Side-chain preferences of a nanobody modelled against a DUF1684 protein

The target is a DUF1684 domain-containing protein from Bacteroidota, and the sequence used here may represent a single domain of it.

Target sequence: MLLFLFVLGVLSGSAQKIDARGYMDSIKAFRADYIQTHELLTSAEQKALLRFYPLDPKYRVVAHFEKFTDSPWFPMATSGKTPQIQRKYGRLTFSMHDTVVHLTIYQSQALMQKAATHDYLFIPFTDATSGIDSYGGGRYIDCAVNDIRSGIMVLDFNKAYNPYCAYATGYNCPIPPRENDLSVAIQAGEKNYGKLH

The binder is a nanobody, numbered sequentially along its chain rather than by an antibody convention.

Starting sequence: QVQLQESGGGLVQAGGSLRLSCAASAAISLRSVMGWYRQAPGKERAAAAAAYADGSTWAADSVKGRFTISRDNAKNTVYLQMNSLKPEDTAVYYCAAVLRSPQGVDYWGQGTQVTVSS

Co-folded model of the target and the binder:
């Protein structure tokens, strides 16, 4: 945190007040990068079948974060034979459509053990759109420890993306735990891929 | 899919400098961490330095202050500036791209040899 900044050690809540143009440019760039650099869908034909909700600032929310202590490692179920070892890192609480909802943030053991990704945090979820307009197996949001500042995290569902399993069989995709099944419709982020597998 | 190609290795005297480059065949996701790993003879491959898209970096204690990583997203290239080289820095240096996702696949270069003579 720079002493020249208005909010020392806390880039924090002030970063959440970027003007509408600055935010829209940032989130457009995020989506463009996701499409351009997609690991599975590498051809122009495949990328043309990616579908998204319109970018909607309403689905960028401020969440209260509570860290869990002493969470055990557990085998998170996947769509395949091999589970992924995760632990519950904390709980996000936020309002969506005038409803208070919760999501658990998870920490991947495999990624935590690598120097390059030790700070990675994982939010798998389902919501009221799952299996209708969005992938029935749920969607993911990536975040990091430093996204949490003073017990707050900006949660941006415009960044929600499909598991590889939405495009093809043969992957071990984490299945969102039942506690992360949202009762509300999240009409933001990636939609069903335009070609069934 | 993405191919990584290292260059800039070679033989150098102790105390000297080298600059390694790693060029990617396609744009590297802003969600990816670019890094350098090294494998000394008879040793396991170990992380040396990493660069994040936001400009932050990390370096292992053994090279901190001597090695500087930088990333040029426009050129799809990451660099490792190695100063004050020591014989124990002798290794094959690998570039890697690691997607920050539980589904990500790590991409590795073929490696470039660095030999530091005493």

The site on the target comprises a helix bearing F30, D33 and T37, the neighbouring E39 and L40, a loop from K114 to D119, and an aromatic region formed by Y120, F122, Y140, Y161 and Y164. The nanobody's CDR1 lies mainly against the helix, while CDR3 reaches across the rest. All structures and binding outcomes here are computed predictions, with no affinity measurements behind them. Each candidate is made from, and compared with, the best design so far, called the template.

The first replacement is D106G, at a CDR3 aspartate that forms a salt bridge with the target's K114. It is predicted to be harmful. Glycine keeps no steady contact, and although the binder's P102 now rests against the target's P174, this apparently does not make up for the lost charge pair. Added backbone flexibility may also contribute.

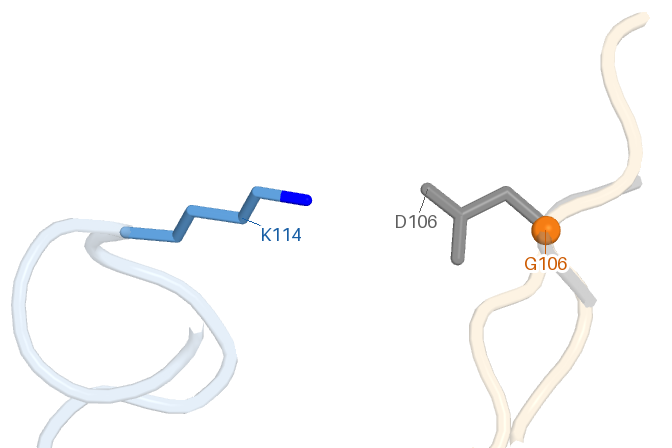
D106G beside the target's K114, with the old side chain in gray, the new one in orange and target residues in blue. Here and below, any dashes link polar atoms that lie close in one sampled model; the discussion ignores those that don't recur across predictions.

In CDR1, R31I replaces an arginine that lies against the target's F30. The candidate scores far below the template, and no reliable bound arrangement emerges. Isoleucine could in principle pack against a phenylalanine, so hydrophobicity alone seems insufficient. The arginine's reach, or its positive charge near the target's acidic residues, may be what matters.

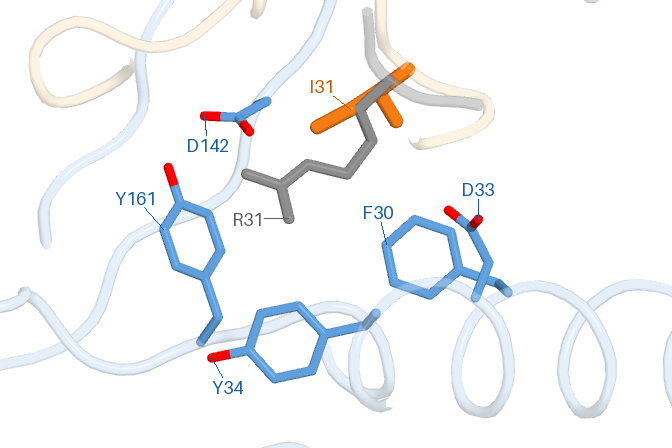
R31I with the target's F30, D33, Y34, D142 and Y161.

S29T alters a nearby serine that hydrogen-bonds to the target's D33 and touches T37. The replacement is predicted to be strongly deleterious, and the model cannot place the binder with confidence. Since threonine retains the hydroxyl, its extra methyl group is the likely difficulty, perhaps crowding the helix or disturbing the shape of CDR1.

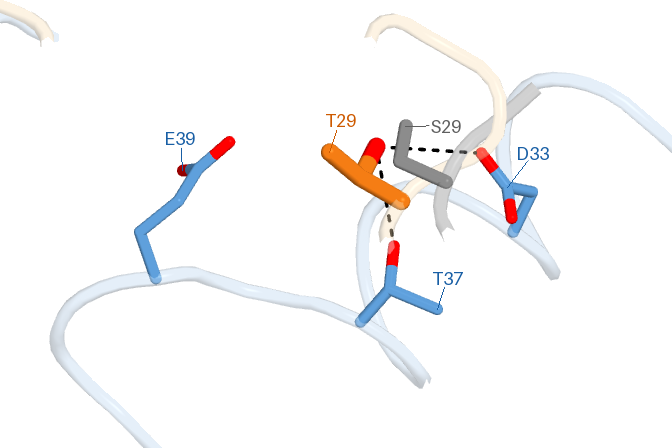
S29T with the target's D33, T37 and E39.

The next candidate, L99K/V105F, changes two CDR3 residues near the target's E39, which the leucine packs against and the valine only grazes. It comes out ahead in the prediction and becomes the template. K99 forms a salt bridge with E39, while F105 hydrogen-bonds to E39 through its backbone and lays its ring against E39 and L40. Elsewhere, the binder's Y107 gains a hydrogen bond to E39, P102 reaches the target's Y140, and Q103 bonds to the backbone of the target's N162. Charge pairing and a larger packing surface are both plausible causes, but neither replacement can be credited separately.

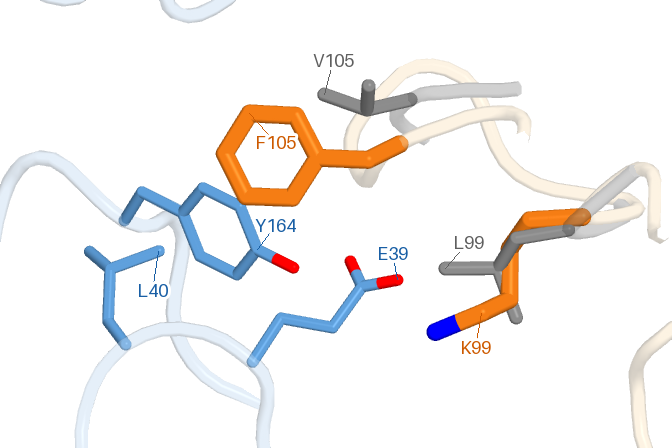
L99K/V105F with the target's E39, L40 and Y164.

R31V/G104R follows. In this template R31 both touches the target's F30 and pairs with its D142, whereas G104 makes only glancing contact with the target's E39 and Y164. The pair is predicted to destabilize the complex severely, leaving no dependable pose to inspect. Valine resembles the isoleucine already tried at position 31 and cannot pair with D142, but this candidate does not separate that loss from the effect of enlarging the glycine.

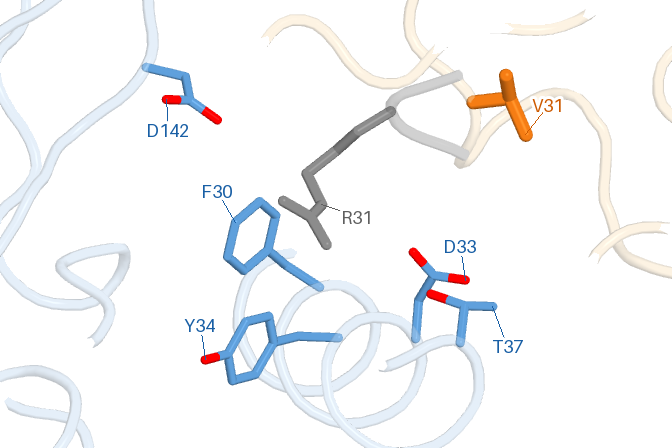
R31V with the target's F30, D33, Y34, T37 and D142.

In CDR2, W58Y exchanges the tryptophan resting on the target's A115 for a smaller aromatic residue. The change is predicted to be neutral, and the template stays as it is. Tyrosine makes no lasting contact, which suggests that the tryptophan's packing contributes little. Meanwhile the binder's R31 leaves D142 for a salt bridge with the target's D33 and a hydrogen bond to T37, so it seems able to use alternative partners.

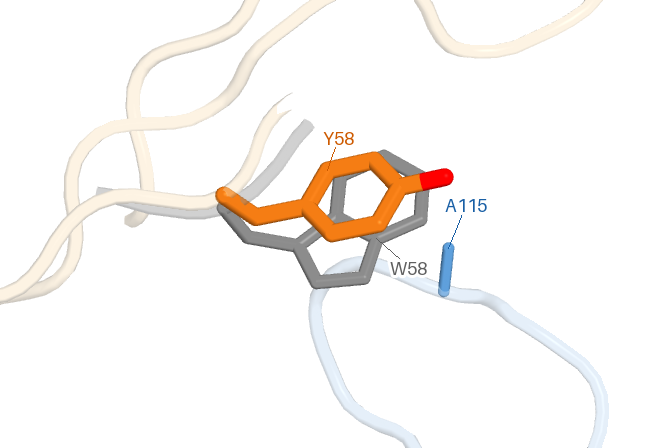
W58Y with the target's A115.

L30I/Q103D spans two loops. The binder's L30 packs on the target's D33 and hydrogen-bonds to it through the backbone. Q103 lies against the target's Y140, P163 and Y164 and bonds to the backbone of N162 and Y164. This candidate comes out behind in the prediction. I30 keeps the leucine's contacts and adds the target's F30, but D103 retains only those with Y164, and the binder's S101 loses its hydrogen bond to the target's Y161. The shorter, charged aspartate is the more likely cause, although it is not tested alone.

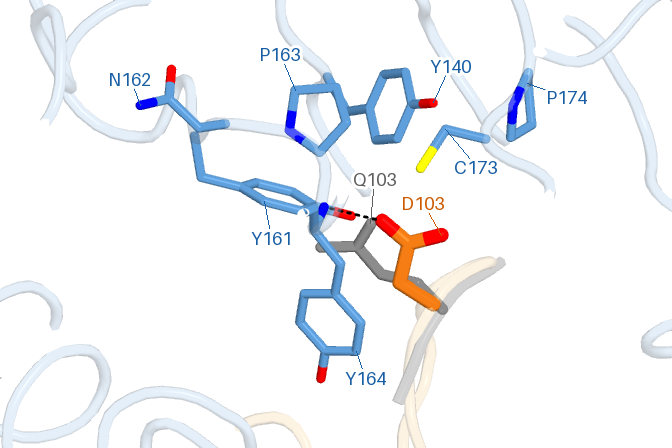
Q103D with the target's Y140, Y161, N162, P163 and Y164.

S29E returns to the serine that bonds to the target's D33 and touches T37. It scores far below the template. Glutamate still touches T37, but it puts a negative charge beside D33 where a hydrogen bond had been, and the binder's P102 loses contact with the target's Y140. Repulsion probably contributes. Given the threonine result, the position may also have little room for anything larger than serine.

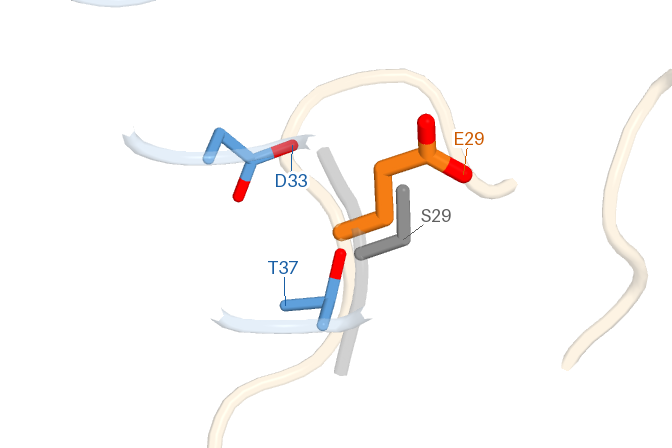
S29E with the target's D33 and T37.

G104R is next examined alone, at the glycine that skims the target's E39 and Y164. It is predicted to be very harmful, and no trustworthy complex is obtained. Arginine might have paired with E39, but there may be no space for it, or the loop may need a backbone conformation that favors glycine. This replacement would suffice to explain the result for R31V/G104R, which therefore says little about valine at position 31.

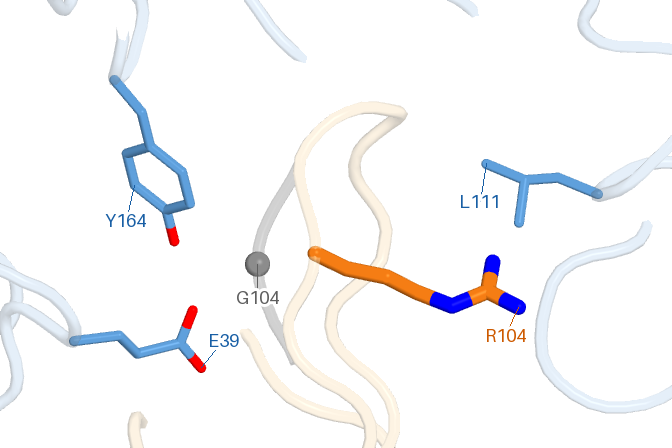
G104R with the target's E39, L111 and Y164.

In I28R/S101V, the CDR1 isoleucine only brushes the target's D33 and T37, while the CDR3 serine hydrogen-bonds to the target's Y161. The candidate falls far behind in the prediction, with its placement on the target uncertain. Valine cannot make the serine's side-chain bond, and arginine may disturb the packing of CDR1. Either could be responsible.

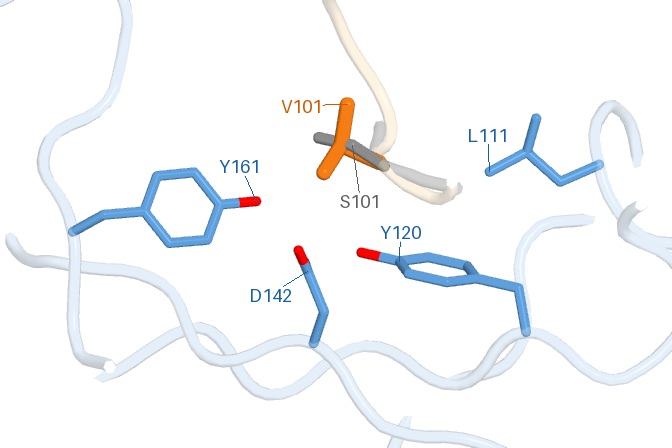
S101V with the target's L111, Y120, D142 and Y161.

P102V replaces the proline that sits against the target's Y120, F122 and Y140 and forms a backbone hydrogen bond to its Q84. This is predicted to stabilize the complex, and the candidate becomes the template. Valine preserves all these contacts and adds a backbone hydrogen bond to Y120. Unlike proline, it has a backbone NH to donate, so it probably gains a polar interaction while still offering a compact, nonpolar side chain to the aromatic rings.

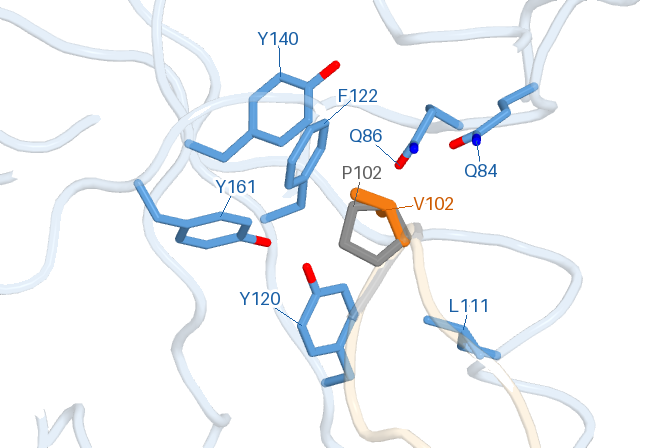
P102V with the target's Q84, Y120, F122 and Y140.

L30S puts a small polar residue in place of the leucine that packs on the target's D33 and bonds to it through the backbone. It is predicted to be harmless but no improvement, so leucine is kept. S30 retains the backbone bond and adds a side-chain bond to D33, while the binder's S29 loses its own. These changes may roughly cancel, and the leucine side chain appears dispensable.

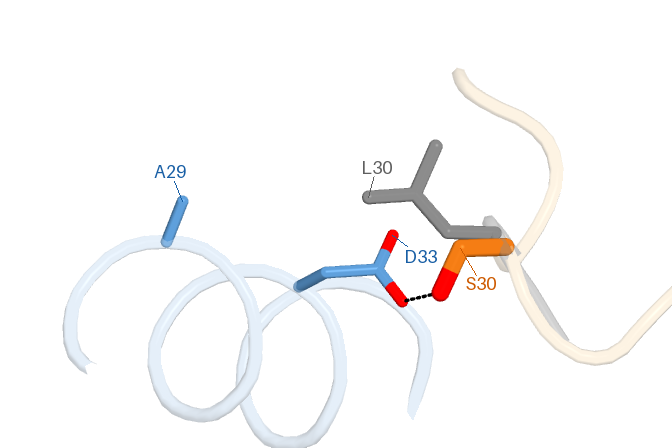
L30S with the target's A29 and D33.

V102P/Q103E alters the valine that packs among the target's aromatic rings and bonds to Q84 and Y120, together with the glutamine that contacts the target's Y140 and Y161 through Y164. The combination is predicted to be deleterious. Proline gives up the bond to Y120, and glutamate keeps only the contacts with P163 and Y164. Undoing P102V could account for the decline, so the glutamate's share is uncertain, though it loses contacts much as aspartate did.

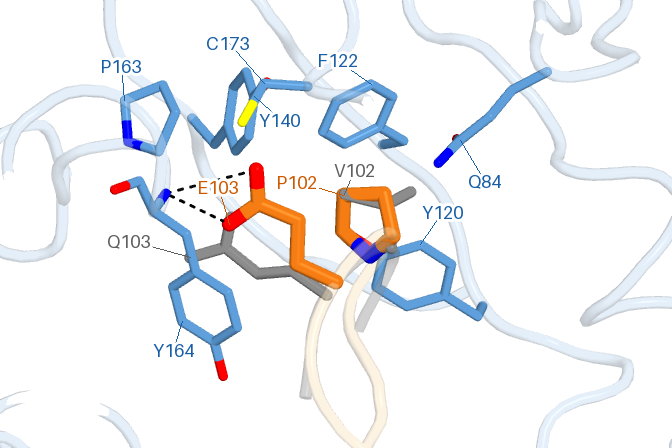
V102P/Q103E with the target's Q84, Y120, F122, Y140, P163 and Y164.

V98E changes a CDR3 valine that rests on the target's A116. The candidate scores above the template and takes its place. Glutamate still packs on A116 and also forms a salt bridge with the target's K114, already a partner of the binder's D106. The predicted gain probably comes from adding this charge pair without sacrificing the existing contact.

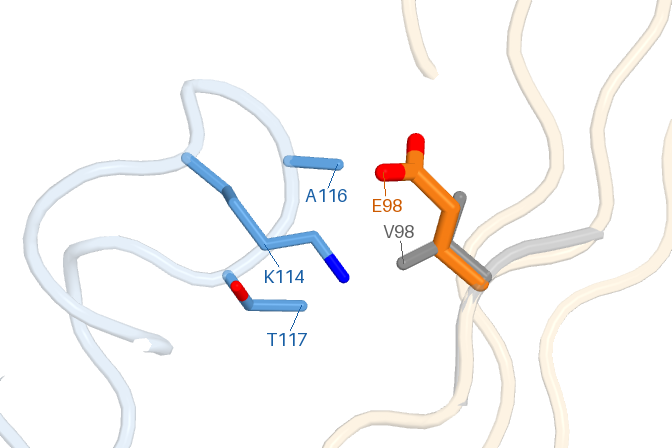
V98E with the target's K114, A116 and T117.

Q103L replaces the glutamine that packs on the target's Y140, Y161, P163 and Y164 and bonds to the backbone of N162 and Y164. It is predicted to destabilize the complex. Leucine keeps the packing on Y140, P163 and Y164, but loses Y161 and both hydrogen bonds. Together with the acidic variants, this suggests that the site prefers a neutral amide that can both pack and donate hydrogen bonds.

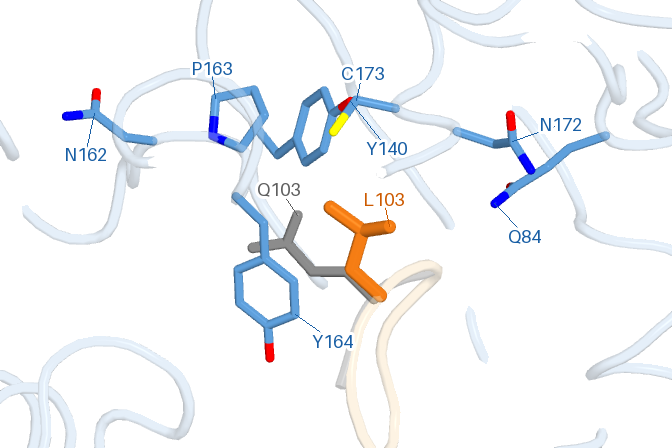
Q103L with the target's Y140, N162, P163 and Y164.

The best design overall carries V98E/L99K/P102V/V105F, all in CDR3. It comes out far ahead of the starting nanobody in the prediction, with a confidently modelled interface.

Final sequence: QVQLQESGGGLVQAGGSLRLSCAASAAISLRSVMGWYRQAPGKERAAAAAAYADGSTWAADSVKGRFTISRDNAKNTVYLQMNSLKPEDTAVYYCAAEKRSVQGFDYWGQGTQVTVSS

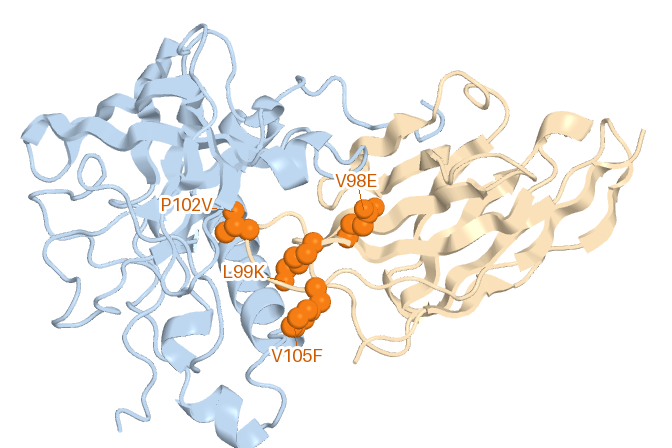
The final complex, with the target in pale blue, the binder in pale orange and side chains that differ from the start as orange spheres.

Against this target, the predictions favor a CDR3 that matches the charges around the aromatic region. Acidic residues at binder positions 98 and 106 pair with the target's K114, and K99 and F105, supported only as a pair, engage its E39 and L40. R100 pairs with the target's D119, although it is never varied. Within the aromatic region, the preferred arrangement is a small nonpolar residue with a free backbone NH at 102, glutamine at 103 and glycine at 104, with serine at 101 less firmly established. In CDR1, serine at 29 and arginine at 31 suit the target's helix, while positions 30 and, in CDR2, 58 allow some variation. The predictions argue against a larger or acidic residue at 29, a branched hydrophobic residue at 31, arginine at 104, and replacements that give up the hydrogen bonds of Q103 or the salt bridge of D106.